Engineer: The target is the methylated-DNA-[protein]-cysteine S-methyltransferase DNA binding domain-containing protein from Pseudomonadota.
Target sequence: MADDARERIWRTVGRIPAGQVATYGQVAREAGLGRRARMVGRALRSLPAGSGVPWHRVVNARGEISLPAGSDSAKEQRRRLETEGVIFREGRIDLAKCRWRPSLDELLWGPPVL
Starting binder sequence: QEVPDEELSPEERERRAAQKARIRRVFDMLFEENLEDFKEALKSGGSKEDVRNYLRTKKKLKKEEKKAMKKVDQ

Predicted complex (target, then binder):
């Protein structure tokens, strides 16, 4: 059901630490939704005001804010990321430096996957 | 601090080889993720910056893979 997928997306995004970012596709994969990156965008647009879910830490595959340039929401996203130490160069984040890797230690050193 | 294969039992060597194969499989998935991100960026118009980001991430993943492999040898 859409509510279950939406909650998984919100929970996944909630795990992204300050100063790190994830792409829409990455969030979809981490939430167990395969390649359904559009569901991530829809889920984030449906966040209740004041939820505390760090929607601002989700960017597109180019390392860019996907919201319309100059919109209040795009400015707020950039402001929050910059406050967390994320650096933009010509509107892009260096994903090589900032990419969240939530499961890497578990995948490398944890119990084998079935 | 690295323990050479010669100092390991046959069972320990097999476990080391299995862990290295696991590391390779994990990083192959991450390389594929990076490639898919790059393909998605190209759909949005693609630029020299997209190529640089792809190559920079690939290089970082290679370094991290080497580090993980070296840790297994400890």
């Amino acid at each position: 059901m859409a509510d279950d997928a939406r909650e998984r997306i919100w929970r996944t995004v909630g795990r992204i630490p300050a100063g790190q970012v994830a792409t829409y596709g990455q969030v979809a994969r981490e939430a167990g939704l395969g390649r359904r990156a559009r569901m991530v965008g829809r889920a984030l647009r449906s966040l209740p005001a004041g939820s505390g879910v760090p929607w601002h830490r989700v960017v597109n595959a180019r390392g860019e804010i996907s919201l319309p340039a100059g919109s209040d929401s795009a400015k707020e996203q950039r402001r929050r990321l910059e406050t967390e130490g994320v650096i933009f160069r010509e509107g892009r984040i260096d994903l090589a430096k900032c990419r969240w890797r939530p499961s890497l230690d578990e995948l490398l050193w944890g119990p084998p996957v079935l | 601090q690295e323990v050479p294969d010669e100092e390991l039992s046959p069972e320990e060597r097999e476990r080391r080889a299995a862990q290295k194969a696991r590391i390779r499989r994990v990083f192959d998935m991450l390389f594929e993720e990076n490639l898919e991100d790059f393909k998605e960026a190209l759909k949005s118009g693609g630029s020299k910056e997209d190529v640089r980001n792809y190559l920079r991430t690939k290089k970082k993943l290679k370094k991290e893979e080497k580090k993980a492999m070296k840790k297994v040898d400890q």
Every structure and every outcome discussed here is computed by a structure prediction model; no assay has measured any of it.

Engineer: The first design is A68M. Ala68 sits on the binder's helix 2 and packs on the target's Trp109. What does a longer, nonpolar side chain do there?

Analyst: Predicted affinity is essentially unchanged, so the parent sequence stays as the start. Met68 leaves Trp109 and packs on the target's Leu104, Leu107 and Leu108. Meanwhile the binder's Gln19 loses its hydrogen bond to the backbone of Leu108 and its packing on Trp109. The new greasy contacts probably just offset those losses.

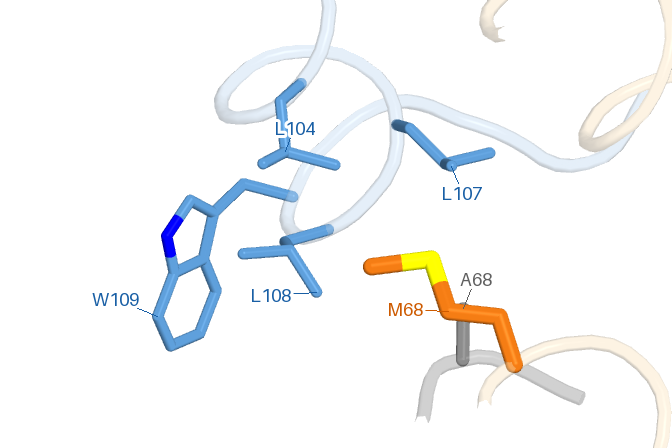
Close-up of A68M, with the old side chain in gray, the new one in orange and the target's Leu104, Leu107, Leu108 and Trp109 in blue. Throughout, dashed lines are the polar contacts of just the one model drawn; a bond that most other predictions lack is treated as absent in the text.

Engineer: Next is P4S, in the loop near the binder's N-terminus, again on the starting sequence.

Analyst: This design scores level with its parent, which is retained. Neither Pro4 nor Ser4 has a steady contact with the target, so swapping one for the other likely has little to act on at the interface.

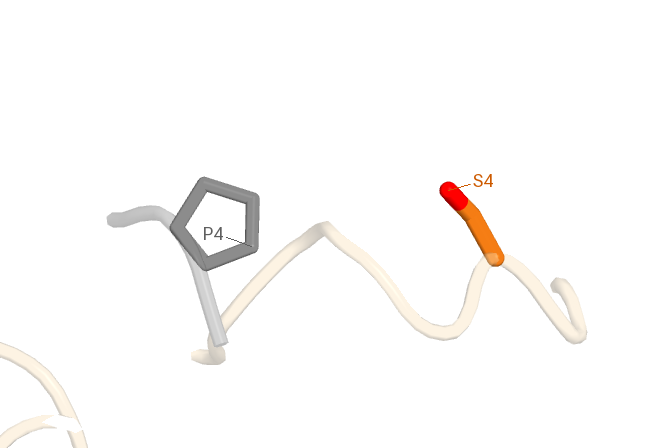
Close-up of P4S, with the old binder laid onto the new pose and no target residue close enough to be drawn.

Engineer: Now E49A, still on the start. Glu49 is on helix 2, against the target's Arg92. Does removing its negative charge matter?

Analyst: Hardly at all: predicted binding stays about the same, and the parent sequence is kept. Glu49 packs on Arg92 without a modelled salt bridge, and Ala49 still packs there. The charge at this position therefore seems to contribute little.

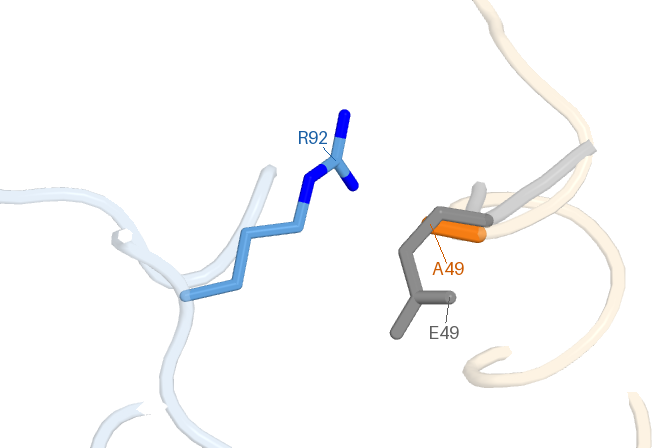
Close-up of E49A, with the target's Arg92.

Engineer: The fourth design joins F27L/L30S/E49F/A68S. In the parent, Phe27 packs on the target's Leu108, Leu30 on Arg101, Glu49 on Arg92 and Ala68 on Trp109.

Analyst: It is a far poorer predicted binder, and none of the four substitutions is kept. The model gives no dependable pose for it, so there are no new contacts to compare. Replacing Leu30 with small, polar serine may weaken the nonpolar face of helix 1, but the four changes can't be separated.

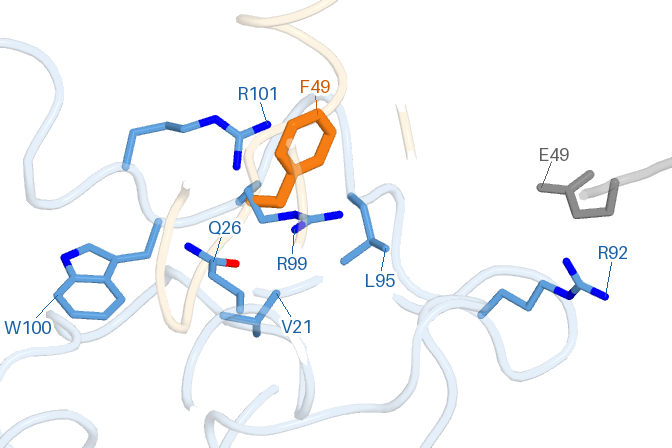
Close-up of E49F, with the variant laid onto the earlier design's pose, near the target's Val21, Gln26, Arg92, Leu95, Arg99, Trp100 and Arg101.

Engineer: Back on the start, E64M changes helix 2 where Glu64 only just reaches the target's Leu104.

Analyst: E64M is a better predicted binder, and it becomes the parent sequence. The contacts explain little of this: Met64 touches Leu104 as lightly as Glu64 did, and the binder's Glu33 even loses its packing on the target's Arg29. One plausible reason is that a nonpolar side chain suits the neighborhood of a leucine better than a charged one.

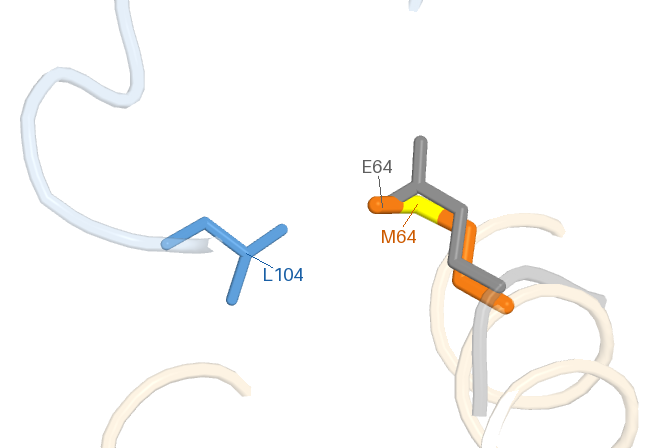
Close-up of E64M, with the target's Leu104.

Engineer: With Met64 carried forward, the next design is N53Q. Asn53, on helix 2, makes only slight contact with the target's Arg62 and Arg92.

Analyst: Predicted affinity increases, so Gln53 joins Met64 in the parent sequence. Gln53 hydrogen-bonds to the target's Asp94 and to the backbone of Leu95, and packs on both residues. Glutamine keeps the amide of asparagine on a longer side chain, which may be what lets it reach them. The gain comes even though Glu33 loses its salt bridge with Arg101.

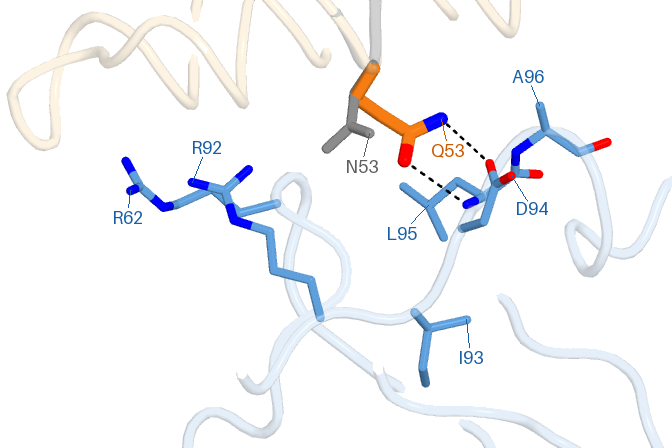
Close-up of N53Q, with the target's Arg62, Arg92, Ile93, Asp94, Leu95 and Ala96.

Engineer: T57E puts an acid on helix 2, where Thr57 lightly touches the target's Leu95, Ala96 and Arg101. Do the nearby arginines reward it?

Analyst: Not in this setting: the substitution is predicted to diminish binding, and Thr57 stays. Glu57 does form salt bridges with Arg99 and Arg101. But the binder's Glu33 loses its own salt bridge with Arg99, and Gln53 loses its contacts with Asp94. Two acids may be competing for the same arginines.

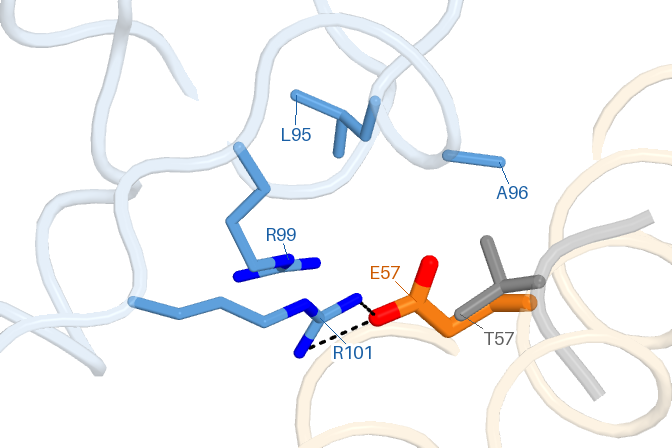
Close-up of T57E, with the target's Leu95, Ala96, Arg99 and Arg101.

Engineer: On that same parent, with Met64 and Gln53, comes R22V/A41L/T57A/K60Q. Arg22 hydrogen-bonds to the backbone of the target's Glu106, Leu107 and Gly110; Ala41 lies near Arg62, Thr57 near Ala96, and Lys60 hydrogen-bonds to the backbone of Ala96.

Analyst: The combination is computed to be unfavorable, and the parent sequence stands. Val22 only grazes Leu107, and Gln60 keeps its packing on Ala96 but not the hydrogen bond. Leu41 gains packing on Ala61 and Arg62, while Ala57 keeps a slight touch on Ala96. The pose also shifts, and Gln19 loses its contacts with Leu108 and Trp109. Valine cannot replace arginine's hydrogen bonds, a likely part of the cost, though no single change is isolated.

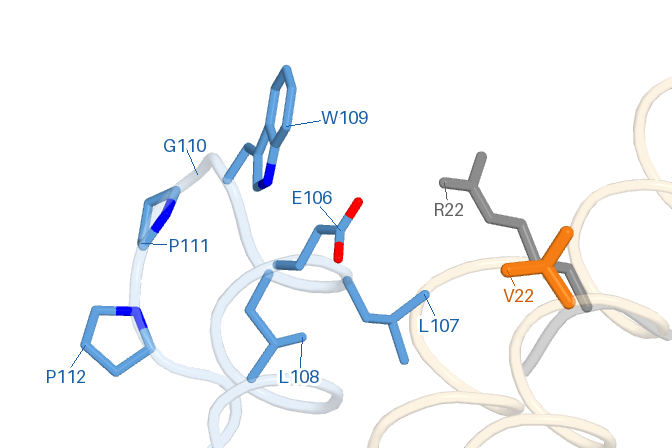
Close-up of R22V, with the target's Glu106, Leu107, Leu108, Trp109, Gly110, Pro111 and Pro112.

Engineer: Next, Q19L/E36N/E49D/T57W. Gln19 holds the backbone of Leu108 and packs on Trp109, Glu36 has a salt bridge with the target's Arg35, Glu49 packs on Arg92, and Thr57 has only light contacts.

Analyst: Predicted affinity drops by a large margin, and none of the four is adopted. Leu19 has no steady contact with the target, and Asn36 trades the salt bridge for a hydrogen bond to Arg35. Asp49 still packs on Arg92. Trp57 packs on Ala96, Arg99 and Arg101, yet Gln53 loses Asp94. Leucine's inability to hydrogen-bond may explain part of the drop, but the group hides each share.

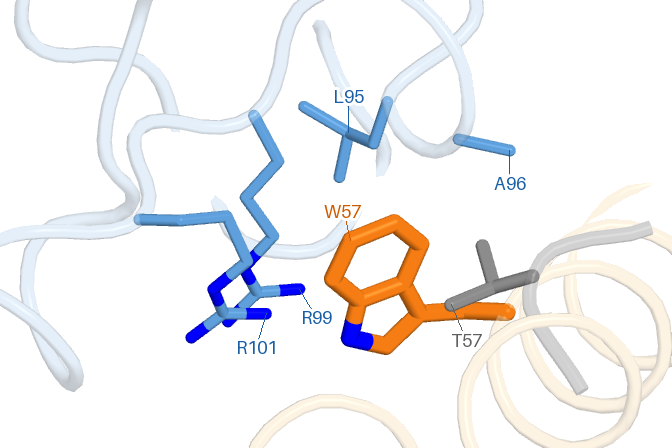
Close-up of T57W, with the target's Leu95, Ala96, Arg99 and Arg101.

Engineer: G46D is a single change in the loop between the helices, where Gly46 lightly touches the target's Arg62. The parent still carries Met64 and Gln53.

Analyst: There is no real change in predicted binding, and Gly46 is kept. In the model the backbone of Asp46 hydrogen-bonds to Arg62, but the new acid makes no salt bridge. That may be why the added charge brings no clear benefit.

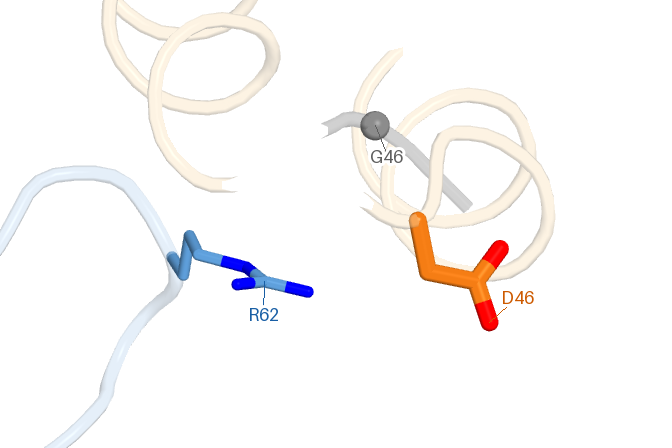
Close-up of G46D, with the target's Arg62.

Engineer: Now T57E returns, paired with a change on helix 1: E33G/T57E. Glu33 has salt bridges with the target's Arg29 and Arg99.

Analyst: Together they are predicted to boost binding, and both enter the parent sequence beside Met64 and Gln53. Glu57 packs on Leu95, Ala96 and Arg99, with salt bridges to Arg99 and Arg101. Gly33 only brushes Arg29. The binder's Asp37 gains a hydrogen bond to Thr23, while Gln19 and Ile23 lose packing on Trp109. Since T57E alone scored below its parent, removing the competing acid is a reasonable explanation, although E33G has not been tried by itself.

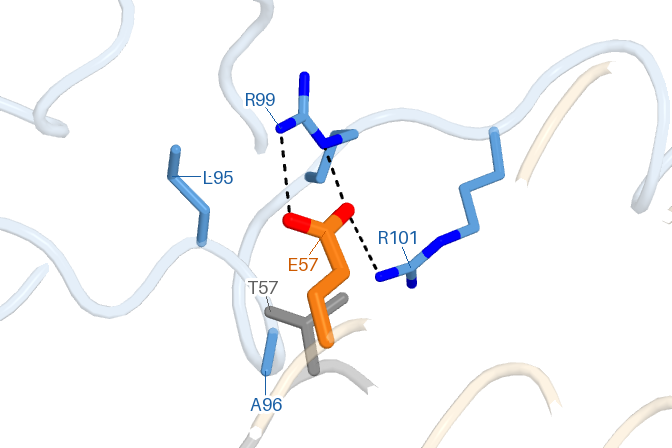
Close-up of T57E from the E33G/T57E design, with the target's Leu95, Ala96, Arg99 and Arg101.

Engineer: On that updated parent, V3I/N34V/S44M/K71R. Val3, Asn34 and Lys71 have no steady target contact, and Ser44, on helix 1, barely meets Arg62.

Analyst: This one scores above its parent, so all four substitutions are carried forward. Met44 packs on the target's Asn60 and Arg62, and Arg71 packs on Trp109. Val34 lightly touches Arg99, and Ile3 still contacts nothing steadily. Gln19 and Ile23 regain Trp109, though Glu57 loses its salt bridge with Arg101. The larger side chain at 44 may help by covering more of the target, but the gain belongs to the group.

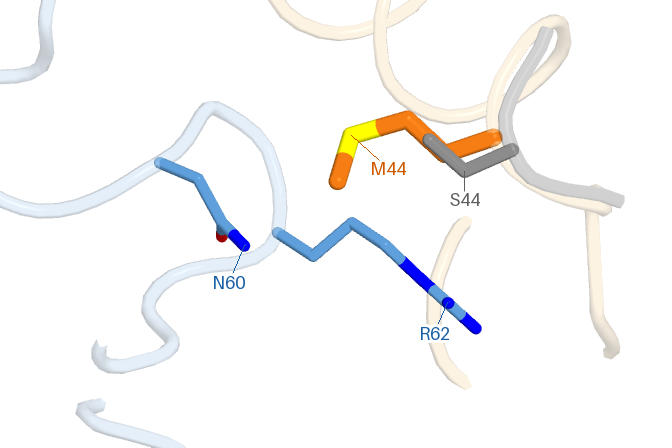
Close-up of S44M, with the target's Asn60 and Arg62.

Engineer: D37I/E57V removes two acids from that parent. Asp37 has salt bridges with the target's Arg29 and Arg99 and a hydrogen bond to Thr23; Glu57 has a salt bridge with Arg99.

Analyst: The result is a much poorer predicted binder, and both acids stay. No reliable pose emerges, so the new contacts can't be read. Isoleucine and valine cannot pair with arginine's positive charge, which probably matters here, but the design doesn't show which loss weighs more.

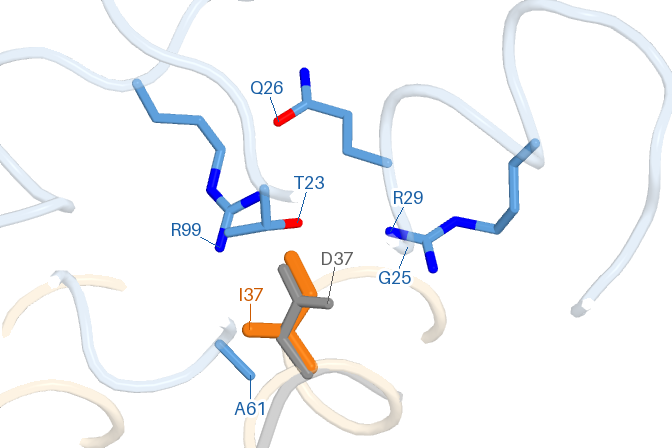
Close-up of D37I, with the variant laid onto the earlier design's pose, near the target's Thr23, Gly25, Gln26, Arg29, Ala61 and Arg99.

Engineer: Then R22Y/E36K/S47K/R56E, on the same parent. Arg22 holds three backbone positions, Glu36 pairs with Arg35, Ser47 hydrogen-bonds to Arg92, and Arg56 pairs with Asp94.

Analyst: Predicted affinity decreases, and the parent sequence is unchanged. Tyr22 keeps only the hydrogen bond to the backbone of Leu107, with some packing there. Lys36 lies near Arg29 and Lys47 near Arg62, like charges in both cases, while Glu56 gives up the salt bridge with Asp94. Placing positive charge beside the target's arginines is a likely part of the problem, though the four changes arrive together.

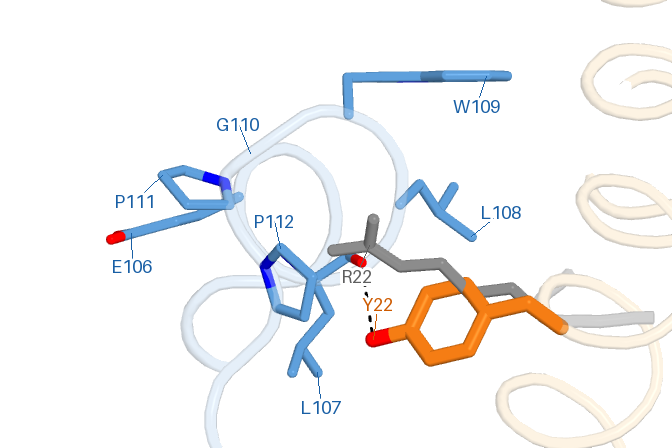
Close-up of R22Y, with the target's Glu106, Leu107, Leu108, Trp109, Gly110, Pro111 and Pro112.

Engineer: E49A/Q53N revisits two helix 2 positions. Does shortening Gln53 back to asparagine undo its contacts?

Analyst: It undoes the contacts, but the design scores about even with its parent, which is retained. Asn53 loses Asp94 and Leu95 and only skims Arg62 and Arg92, while Ala49 still packs on Arg92. Arg56 also stops packing on Asp94 and comes near Lys97, a like charge. The contacts don't explain why so little is lost, and they leave some doubt about how much Gln53's hydrogen bonds are worth in this parent.

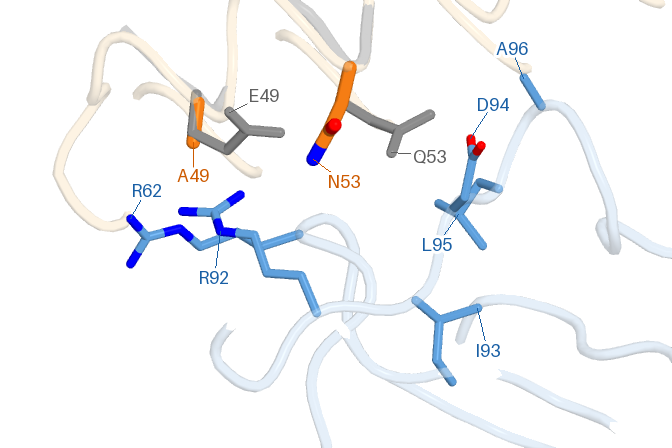
Close-up of Q53N and E49A, with the target's Arg62, Arg92, Ile93, Asp94, Leu95 and Ala96.

Engineer: D37K/Q53V reverses the charge at 37 and makes 53 nonpolar.

Analyst: It falls far below the parent sequence, so Asp37 and Gln53 remain. Again there is no trustworthy pose to inspect. Lysine would bring positive charge to where Asp37 meets Arg29 and Arg99, and repulsion is a plausible cause; the contribution of Val53 can't be separated.

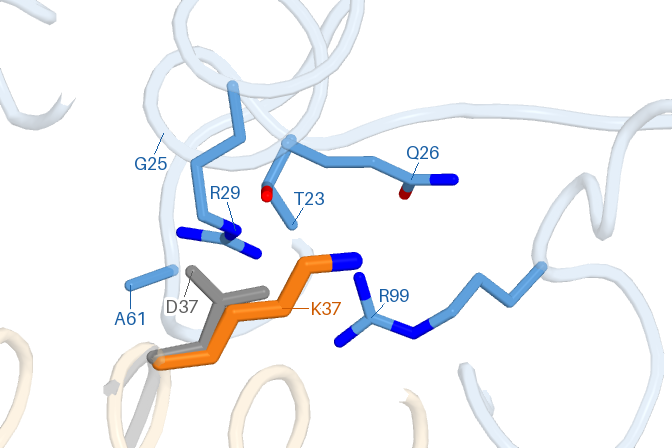
Close-up of D37K, with the variant laid onto the earlier design's pose, near the target's Thr23, Gly25, Gln26, Arg29, Ala61 and Arg99.

Engineer: A41D/K60M offers the target's Arg62 a new acid from helix 1, while Lys60, on helix 2, only lightly touches Ala96 and Arg101.

Analyst: The pair is a poorer predicted binder, and neither change is kept. Asp41 does gain a salt bridge with Arg62, and Met60 touches the same residues as Lys60. However, Met44 loses Asn60, Ser47 loses Arg92 and Gln53 loses its hydrogen bond to Asp94. The new charge pair perhaps costs more in neighboring contacts than it returns.

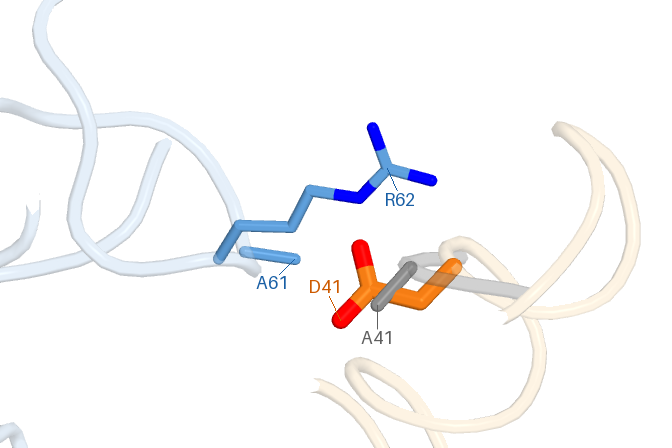
Close-up of A41D, with the target's Ala61 and Arg62.

Engineer: And D50Y, alone on the same parent? Asp50, on helix 2, has salt bridges with the target's Arg62 and Arg92.

Analyst: D50Y is predicted to diminish binding, so Asp50 stays. Tyr50 hydrogen-bonds to Arg62 and Glu64 and packs on Arg62 and Arg92, but it has no negative charge to pair with the two arginines. That loss probably outweighs the new contacts. Ser47 also loses Arg92, although Glu49 gains a salt bridge with it.

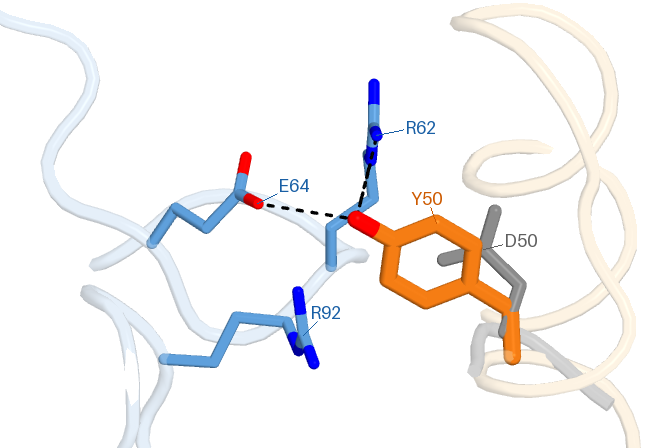
Close-up of D50Y, with the target's Arg62, Glu64 and Arg92.

Engineer: Which sequence stands as the overall best?

Analyst: The parent sequence from V3I/N34V/S44M/K71R, which also carries E64M, N53Q and E33G/T57E. It is a far better predicted binder than the start.
Final binder sequence: QEIPDEELSPEERERRAAQKARIRRVFDMLFEGVLEDFKEALKMGGSKEDVRQYLREKKKLKKMEKKAMKRVDQ

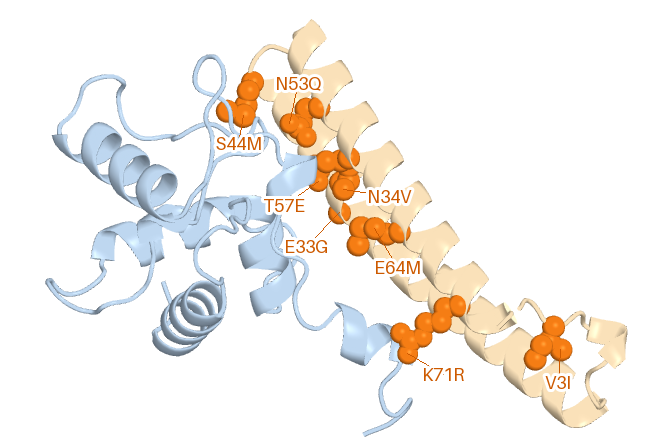
The whole final complex, with the target in pale blue, the binder in pale orange and the side chains that differ from the start as orange spheres.

Engineer: What does this target want from a binder?

Analyst: The predictions favor acids facing its arginines. Asp50 has the clearest support, since D50Y alone scores lower. Asp37 looks important too, though both of its replacements came with a second change. Position 57 favors glutamate when 33 is glycine, but not when Glu33 is still present, so the balance of acids matters more than their number.

At the other end, the predictions favor keeping Arg22 and Gln19, whose side chains hydrogen-bond to the target's backbone around Glu106 to Gly110. Their replacements all came in weaker groups, so this is suggestive. Nonpolar Ile23, Val26 and Phe27 cover Leu107, Leu108 and Trp109 nearby. Methionine is favored at 64, and at 44 as part of a group.

Near Asp94, Arg56 offers a matching charge. Gln53 improves on asparagine in an early parent, but asparagine does about as well later, alongside E49A. Positions 4, 46, 49 and 68 tolerate the single changes tried.

What to avoid, on these predictions, is positive charge near the target's arginines, the loss of Asp37 or Asp50, and any new contact that pulls neighboring ones apart.